Biochemist: The target is ribosome-binding factor A from an unclassified gammaproteobacterium: MAKEFSRSRRVADLIQRELAGLIQRDIQDHDLGMVTLSTIDVSPDLKNAKVFFTCIGNTATLEQVVVRLNAHIGQFRHELSKTLILRSVPKLKFVYDYSLDRANKLTSLIDSLHIDASDTEQNPDQQD

The starting design is a 64-residue minibinder: SEEAAREFLAKIRRLMRRLRRLYRRIRRAKGNSPRARELLREIKRLLISLSNIYMSIREFMRQQ

This is the structural model for those sequences.
Amino acid sequence: MAKEFSRSRRVADLIQRELAGLIQRDIQDHDLGMVTLSTIDVSPDLKNAKVFFTCIGNTATLEQVVVRLNAHIGQFRHELSKTLILRSVPKLKFVYDYSLDRANKLTSLIDSLHIDASDTEQNPDQQD
Amino acid sequence: SEEAAREFLAKIRRLMRRLRRLYRRIRRAKGNSPRARELLREIKRLLISLSNIYMSIREFMRQQ
Repeated sequence: MAKEFSRSRRVADLIQRELAGLIQRDIQDHDLGMVTLSTIDVSPDLKNAKVFFTCIGNTATLEQVVVRLNAHIGQFRHELSKTLILRSVPKLKFVYDYSLDRANKLTSLIDSLHIDASDTEQNPDQQD
Repeated sequence: SEEAAREFLAKIRRLMRRLRRLYRRIRRAKGNSPRARELLREIKRLLISLSNIYMSIREFMRQQ
């Protein structure tokens, strides 16, 4: 158990470093914008890797970006097998990282509450 | 473009700052409730992911 988690983390780190370079080099689709990796989750059995990503300045829709990236999985696995000393490269799956969207939604909710609540509750040190 | 990336970095920094403020407010107000702890964990996960994205964009810009 502990060995598998440590190995999974190490494999994820290796994949992240190499895959980031492959994406920059091999993805020539400017419609995708700048594709950046956020995290990679490698399964304990080392057979599967979820590659979380975001994109900046894309003109393609999010659906199109996900589809196009996942269409390159075979090519990426092949290139990784050349550079990583692994018995078998995990099967990759690109998953969009919605953290930016969730952060925007969460902070927007607070801004709404701030207008209503913090004007009356915030630091009333000048009262009294 | 480099300008777009720079604007995006500024947006990420502002979001992370606002999330840190929210984290502190919830921690102070909600104490130990299971709902509060779940929300605090979500905020921490968002901060980690945004930090990774931020660093990746900075590294990309440095190499250009």

Where do they meet?

Structural biologist: The binder's two helices cover a target helix, roughly Ser99 to Leu113, and neighboring strands bearing Met34, Thr36, Ser38, Thr54 and Ile56. The first binder helix mostly follows the target helix, while the second runs from it across the strands. All structures and outcomes here come from computational prediction and comparison, not from measurement.

Biochemist: What happens with R25E and L46M in the binder?

Structural biologist: Predicted affinity is essentially unchanged, so the starting design remains the incumbent, the best so far. Binder Met46 keeps leucine's contacts with target Ser99 and Arg102 and adds Ala103, while Glu25 loses arginine's glancing contact with target Ile110. Binder Arg18 and Leu19 each give up an interaction with target Thr107, which may offset any gain.

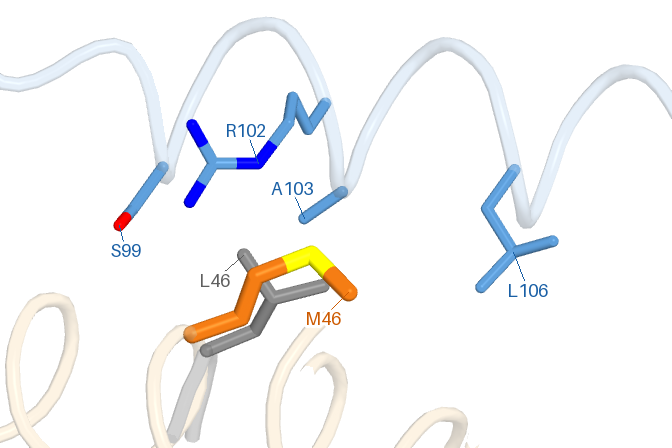
L46M, with the old side chain gray, the new one orange, and target Ser99, Arg102, Ala103 and Leu106 blue. Here and below, any dashes link polar atoms that lie close in one sampled model; the text follows the consensus of the predictions, so the two can differ.

Biochemist: And F8P with L19E?

Structural biologist: Predicted binding is far weaker, and the binder cannot be placed reliably. In the incumbent, Phe8 rests against target Ile56 and Leu100, and Leu19 against target Thr107. Proline tends to disrupt helices and glutamate is costly to bury, so either could be responsible.

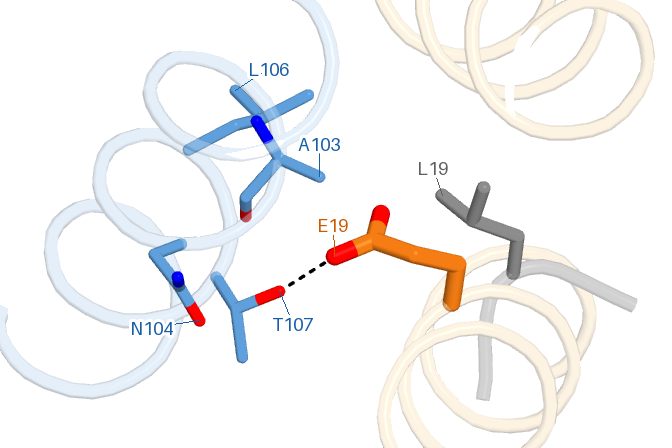
L19E beside target Ala103, Asn104, Leu106 and Thr107.

Biochemist: How about E42Q and F60L?

Structural biologist: Predicted affinity holds about level. Binder Gln42 loses the salt bridge to target Arg102, and binder Ser49 its hydrogen bond to target Asp97. Leu60 still covers target Gln24 and Met34 and also reaches Thr36. Neither the salt bridge nor the aromatic ring seems essential, but the incumbent stays.

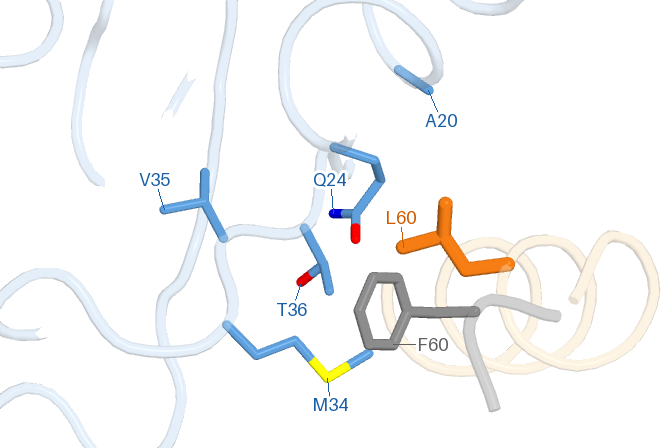
F60L near target Gln24, Met34 and Thr36.

Biochemist: What do A5L, E42R, N52L and I53E do together?

Structural biologist: Predicted affinity decreases sharply, leaving no dependable bound structure. Binder Ile53 lay against target Ser38 and Thr54, where a buried charge could be costly. Arg42 might repel target Arg102, and Leu52 cannot make asparagine's hydrogen bond to the backbone of target Ser38. Binder Ala5 only grazed target Met34. The individual effects cannot be separated.

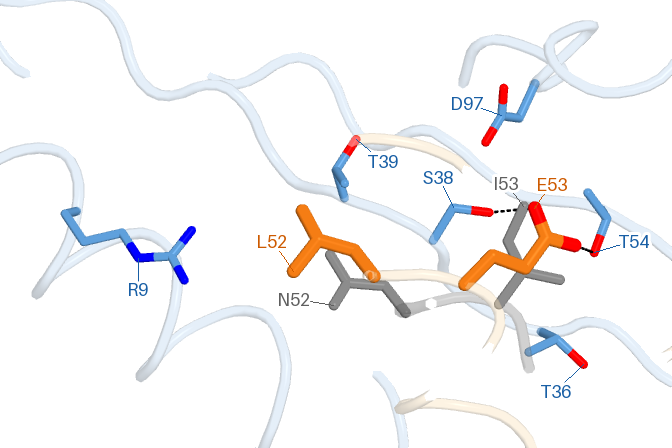
I53E and N52L with target Ser38, Thr39, Thr54 and Asp97.

Biochemist: What about L19Q with L46Y?

Structural biologist: Predicted affinity is lower. Binder Gln19 hydrogen-bonds to target Thr107 and the Ala103 backbone, and Tyr46 adds target Ala103 to leucine's contacts. Binder Arg18, however, loses its bond to the backbone of target Thr107. The new hydrogen bonds may not repay the cost of removing polar groups from water.

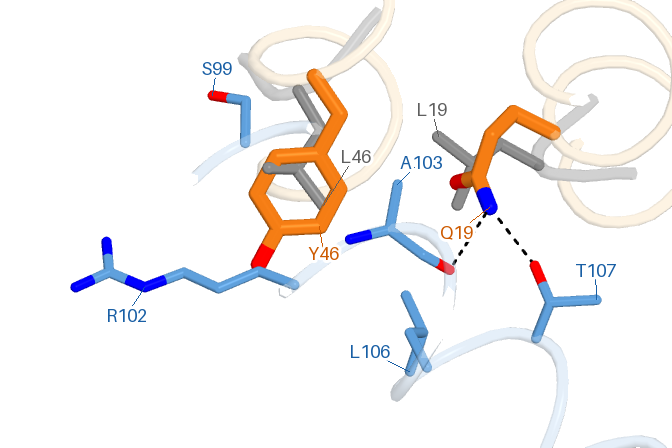
L46Y and L19Q with target Ser99, Arg102, Ala103 and Thr107.

Biochemist: And the variant with L15I, L46Q, S56H and F60V?

Structural biologist: It is computed to be strongly unfavorable, with no trustworthy placement. All four positions touched the target: binder Leu15 and Leu46 on its helix, Ser56 and Phe60 around its strands. Beta-branched isoleucine and valine suit helices less well, glutamine adds polarity, and histidine adds bulk. Any of these might contribute.

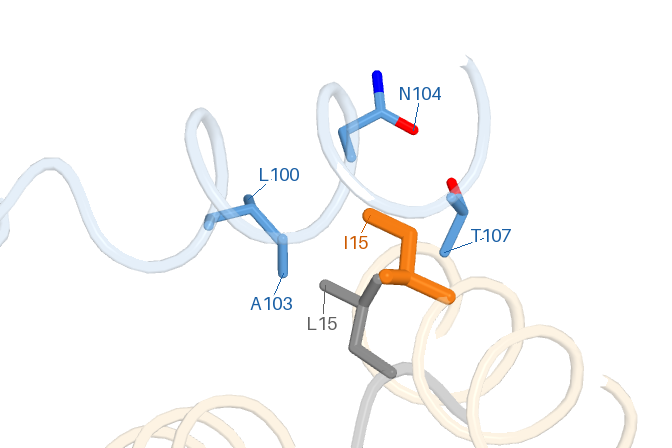
L15I beside target Leu100, Ala103, Asn104 and Thr107.

Biochemist: How does F8L with L46F fare?

Structural biologist: Predicted binding is much weaker, and the modelled complex is too uncertain to read. Both positions stay hydrophobic, so shape probably matters. Binder Leu8 may underfill the space by target Ile56 and Leu100, or Phe46 may fit poorly against target Ser99 and Arg102.

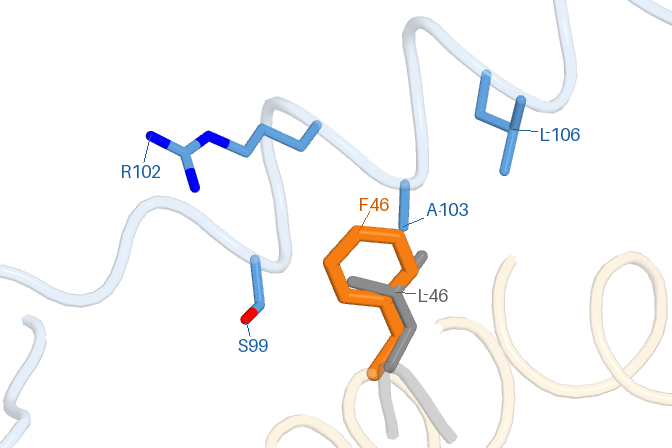
L46F with target Ser99, Arg102, Ala103 and Leu106.

Biochemist: What comes of L19F and N52H?

Structural biologist: Predicted affinity is far lower, again without a reliable arrangement. A ring at binder position 19 could crowd target Thr107, while histidine might not reproduce the hydrogen bond from binder Asn52 to the backbone of target Ser38.

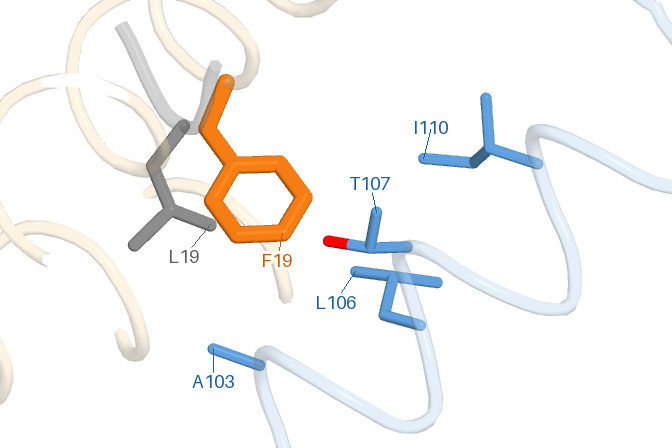
L19F near target Ala103, Leu106, Thr107 and Ile110.

Biochemist: And L22S with M61L?

Structural biologist: Predicted affinity increases, and this variant becomes the incumbent. Binder Ser22 keeps contact with target Ile110 but leaves Leu106, and neither residue at binder position 61 engages the target consistently. Binder Arg25 gains a salt bridge to target Asp111 and a hydrogen bond to the Ile110 backbone, while binder Arg18 bonds to the side chain of target Thr107 instead of its backbone. Binder Leu15 and Ser49 lose target Thr107 and Asp97, respectively. The smaller serine may let the helix settle differently, though neither substitution is tested alone.

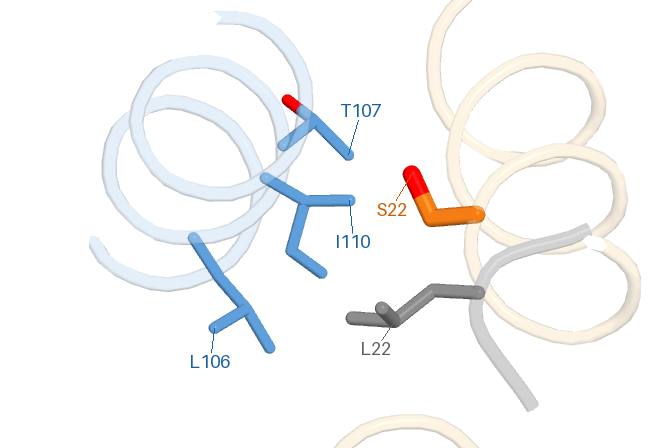
L22S beside target Leu106, Thr107 and Ile110.

Biochemist: On that background, what about R18E and S49Y?

Structural biologist: The pair is computed to be highly unfavorable, and no clear binding mode emerges. Binder Arg18 hydrogen-bonded to target Asn104 and Thr107 and paired with Asp111, which glutamate would probably repel. Tyrosine also puts a large ring where binder Ser49 bonded to target Ser99.

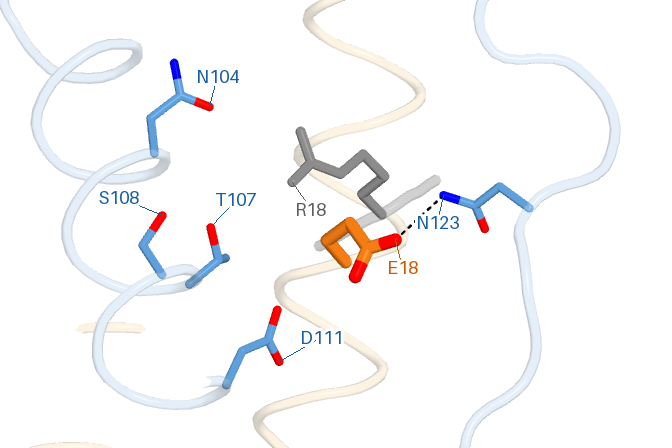
R18E with target Asn104, Thr107, Ser108 and Asp111.

Biochemist: What do L15A and I57V do?

Structural biologist: Predicted binding is stronger, so both are carried forward. Binder Ala15 only brushes target Leu100, Ala103 and Asn104, where leucine sat firmly. Val57 keeps target Thr36 and Ile56 but loses Met34, and binder Ile53 gains contact with target Asp97. Less bulk might improve the overall seating, but the contacts alone do not explain the gain.

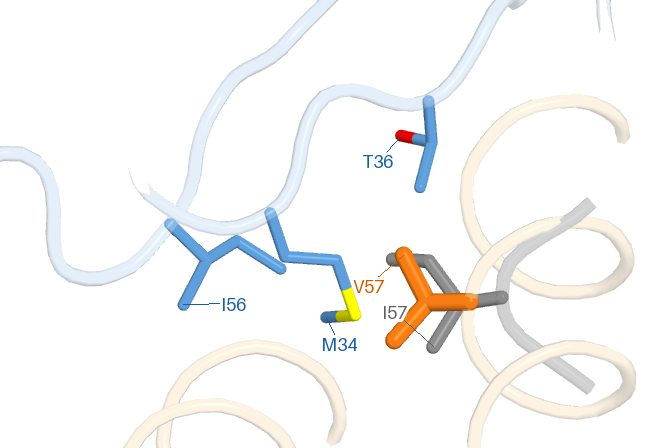
I57V near target Met34, Thr36 and Ile56.

Biochemist: How about I48V with S56A?

Structural biologist: Predicted affinity hardly moves, and neither is kept. Binder position 48 has no persistent target partner either way. Ala56 loses serine's hydrogen bond to the backbone of target Leu37 and merely skims that strand, suggesting that the bond contributes little overall.

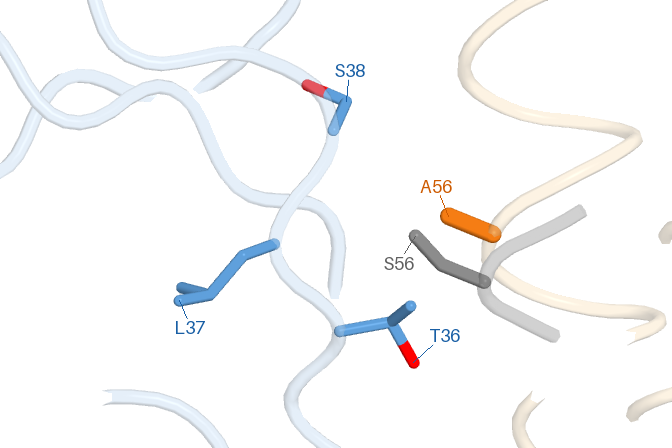
S56A beside target Thr36, Leu37 and Ser38.

Biochemist: And A5G, R45A, N52R and F60A?

Structural biologist: Predicted affinity is higher, making this the incumbent. Binder Ala60 keeps target Met34 but loses Gln24, while binder Leu61 now reaches Met34 too, perhaps using room the ring vacated. Binder Glu42 gains target Leu106, and binder Ile53 loses target Ser38. Among the other substitutions, Arg52 grazes target Ser38 and Thr39 where asparagine rested on Thr39, Gly5 remains marginal near target Ile56, and position 45 stays unengaged. No single substitution can take the credit.

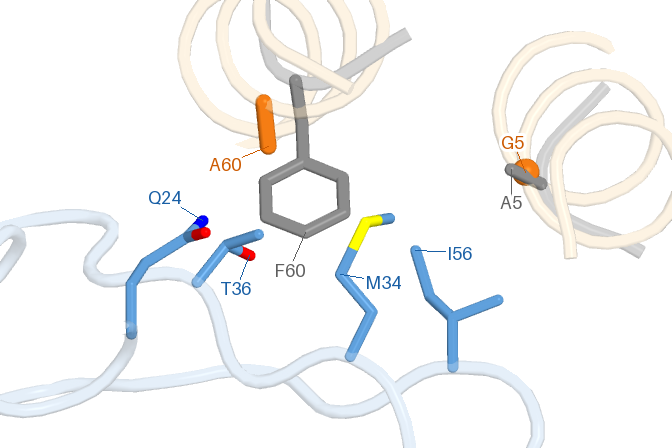
F60A and A5G with target Gln24, Met34, Thr36 and Ile56.

Biochemist: What happens with K30G and R35L?

Structural biologist: Predicted binding is about the same, so the incumbent stands. Binder position 30 makes no lasting contact with either side chain, and Leu35 loses only arginine's faint touch on target Leu113. Both appear peripheral.

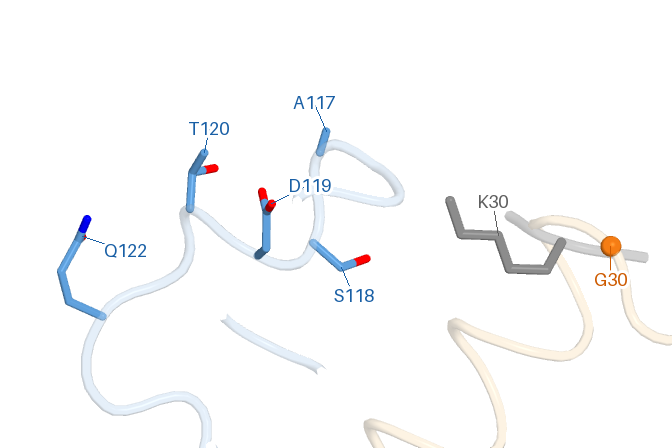
K30G with target Ala117, Ser118, Asp119, Thr120 and Gln122.

Biochemist: And A15G with Q64E?

Structural biologist: These are computed to be roughly neutral and are not adopted. Binder Gly15 still lightly meets target Leu100 and Asn104, though no longer Ala103, and Glu64 skims target Met34 as glutamine did. A new contact between binder Lys30 and target Ile115 brings no evident net benefit.

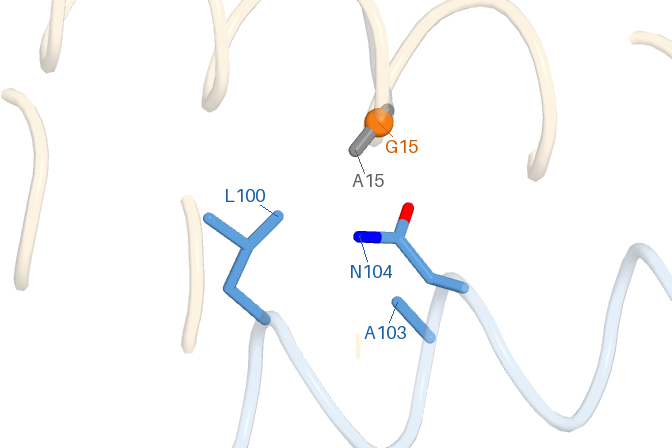
A15G beside target Leu100, Ala103 and Asn104.

Biochemist: What about A29S with K30G?

Structural biologist: Predicted affinity is similar, leaving the incumbent in place. Neither binder position holds on to the target before or after. Binder Val57 picks up target Thr36, apparently to little effect.

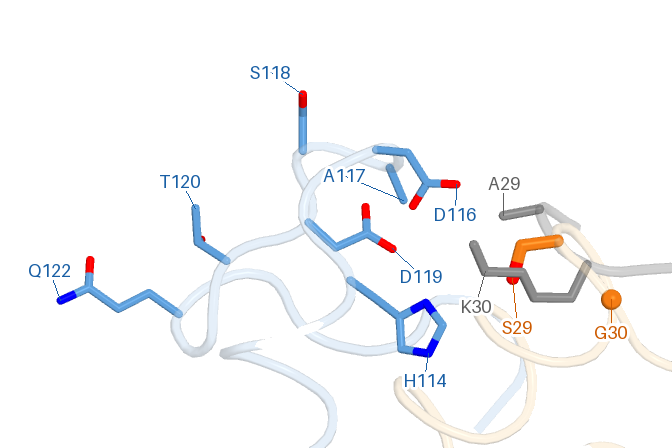
A29S and K30G with target His114, Asp116, Ala117 and Asp119.

Biochemist: And K30G with M55A?

Structural biologist: There is no appreciable change in predicted binding, and the incumbent is retained. Neither the old nor the new binder residues make sustained contact with the target, which probably explains why removing two long side chains matters so little.

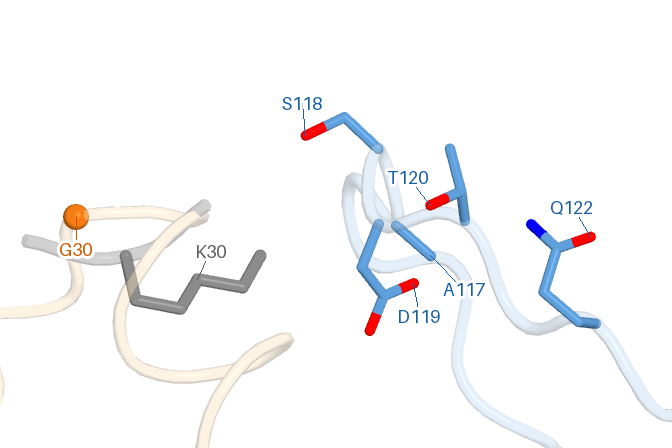
K30G shown with target Ala117 through Thr120 and Gln122.

Biochemist: Which design comes out best overall?

Structural biologist: The one carrying A5G, L15A, L22S, R45A, N52R, I57V, F60A and M61L, whose predicted affinity is far higher than the starting design's: SEEAGREFLAKIRRAMRRLRRSYRRIRRAKGNSPRARELLREIKALLISLSRIYMSVREALRQQ

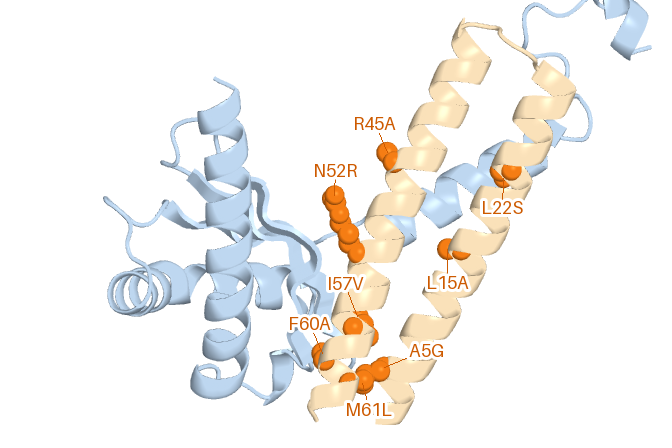
The final complex, with the target pale blue, the binder pale orange, and side chains that differ from the start as orange spheres.

Biochemist: So what does this target want from a binder?

Structural biologist: The predictions favor a hydrophobic face spanning the target's helix and strands. On the first binder helix, aromatic Phe8 bridges target Ile56 and Leu100, Leu19 meets target Ala103 and Thr107, and Ile26 meets target Ile110. On the second, Leu46 and Leu50 cover the target helix between Ser99 and Ala103, Ile53 lies against target Thr54 and Asp97, Val57 against target Ile56, and Leu61 against target Met34. Binder Arg18 supplies a positive charge for target Asp111 and hydrogen bonds to Thr107 and Ser108.

Around that core, the predictions favor smaller side chains at binder positions 15, 22, 57 and 60, while changes at 29, 30, 35, 48 and 55 make little difference. They disfavor variants that replace binder Phe8 or Leu19, put an acid at 18 or 53, or put an aromatic ring at 46 or 49. Those substitutions all come in combinations, so each preference is an inference. On this surface, predicted affinity seems to depend more on how well the two helices fit than on added bulk or extra hydrogen bonds.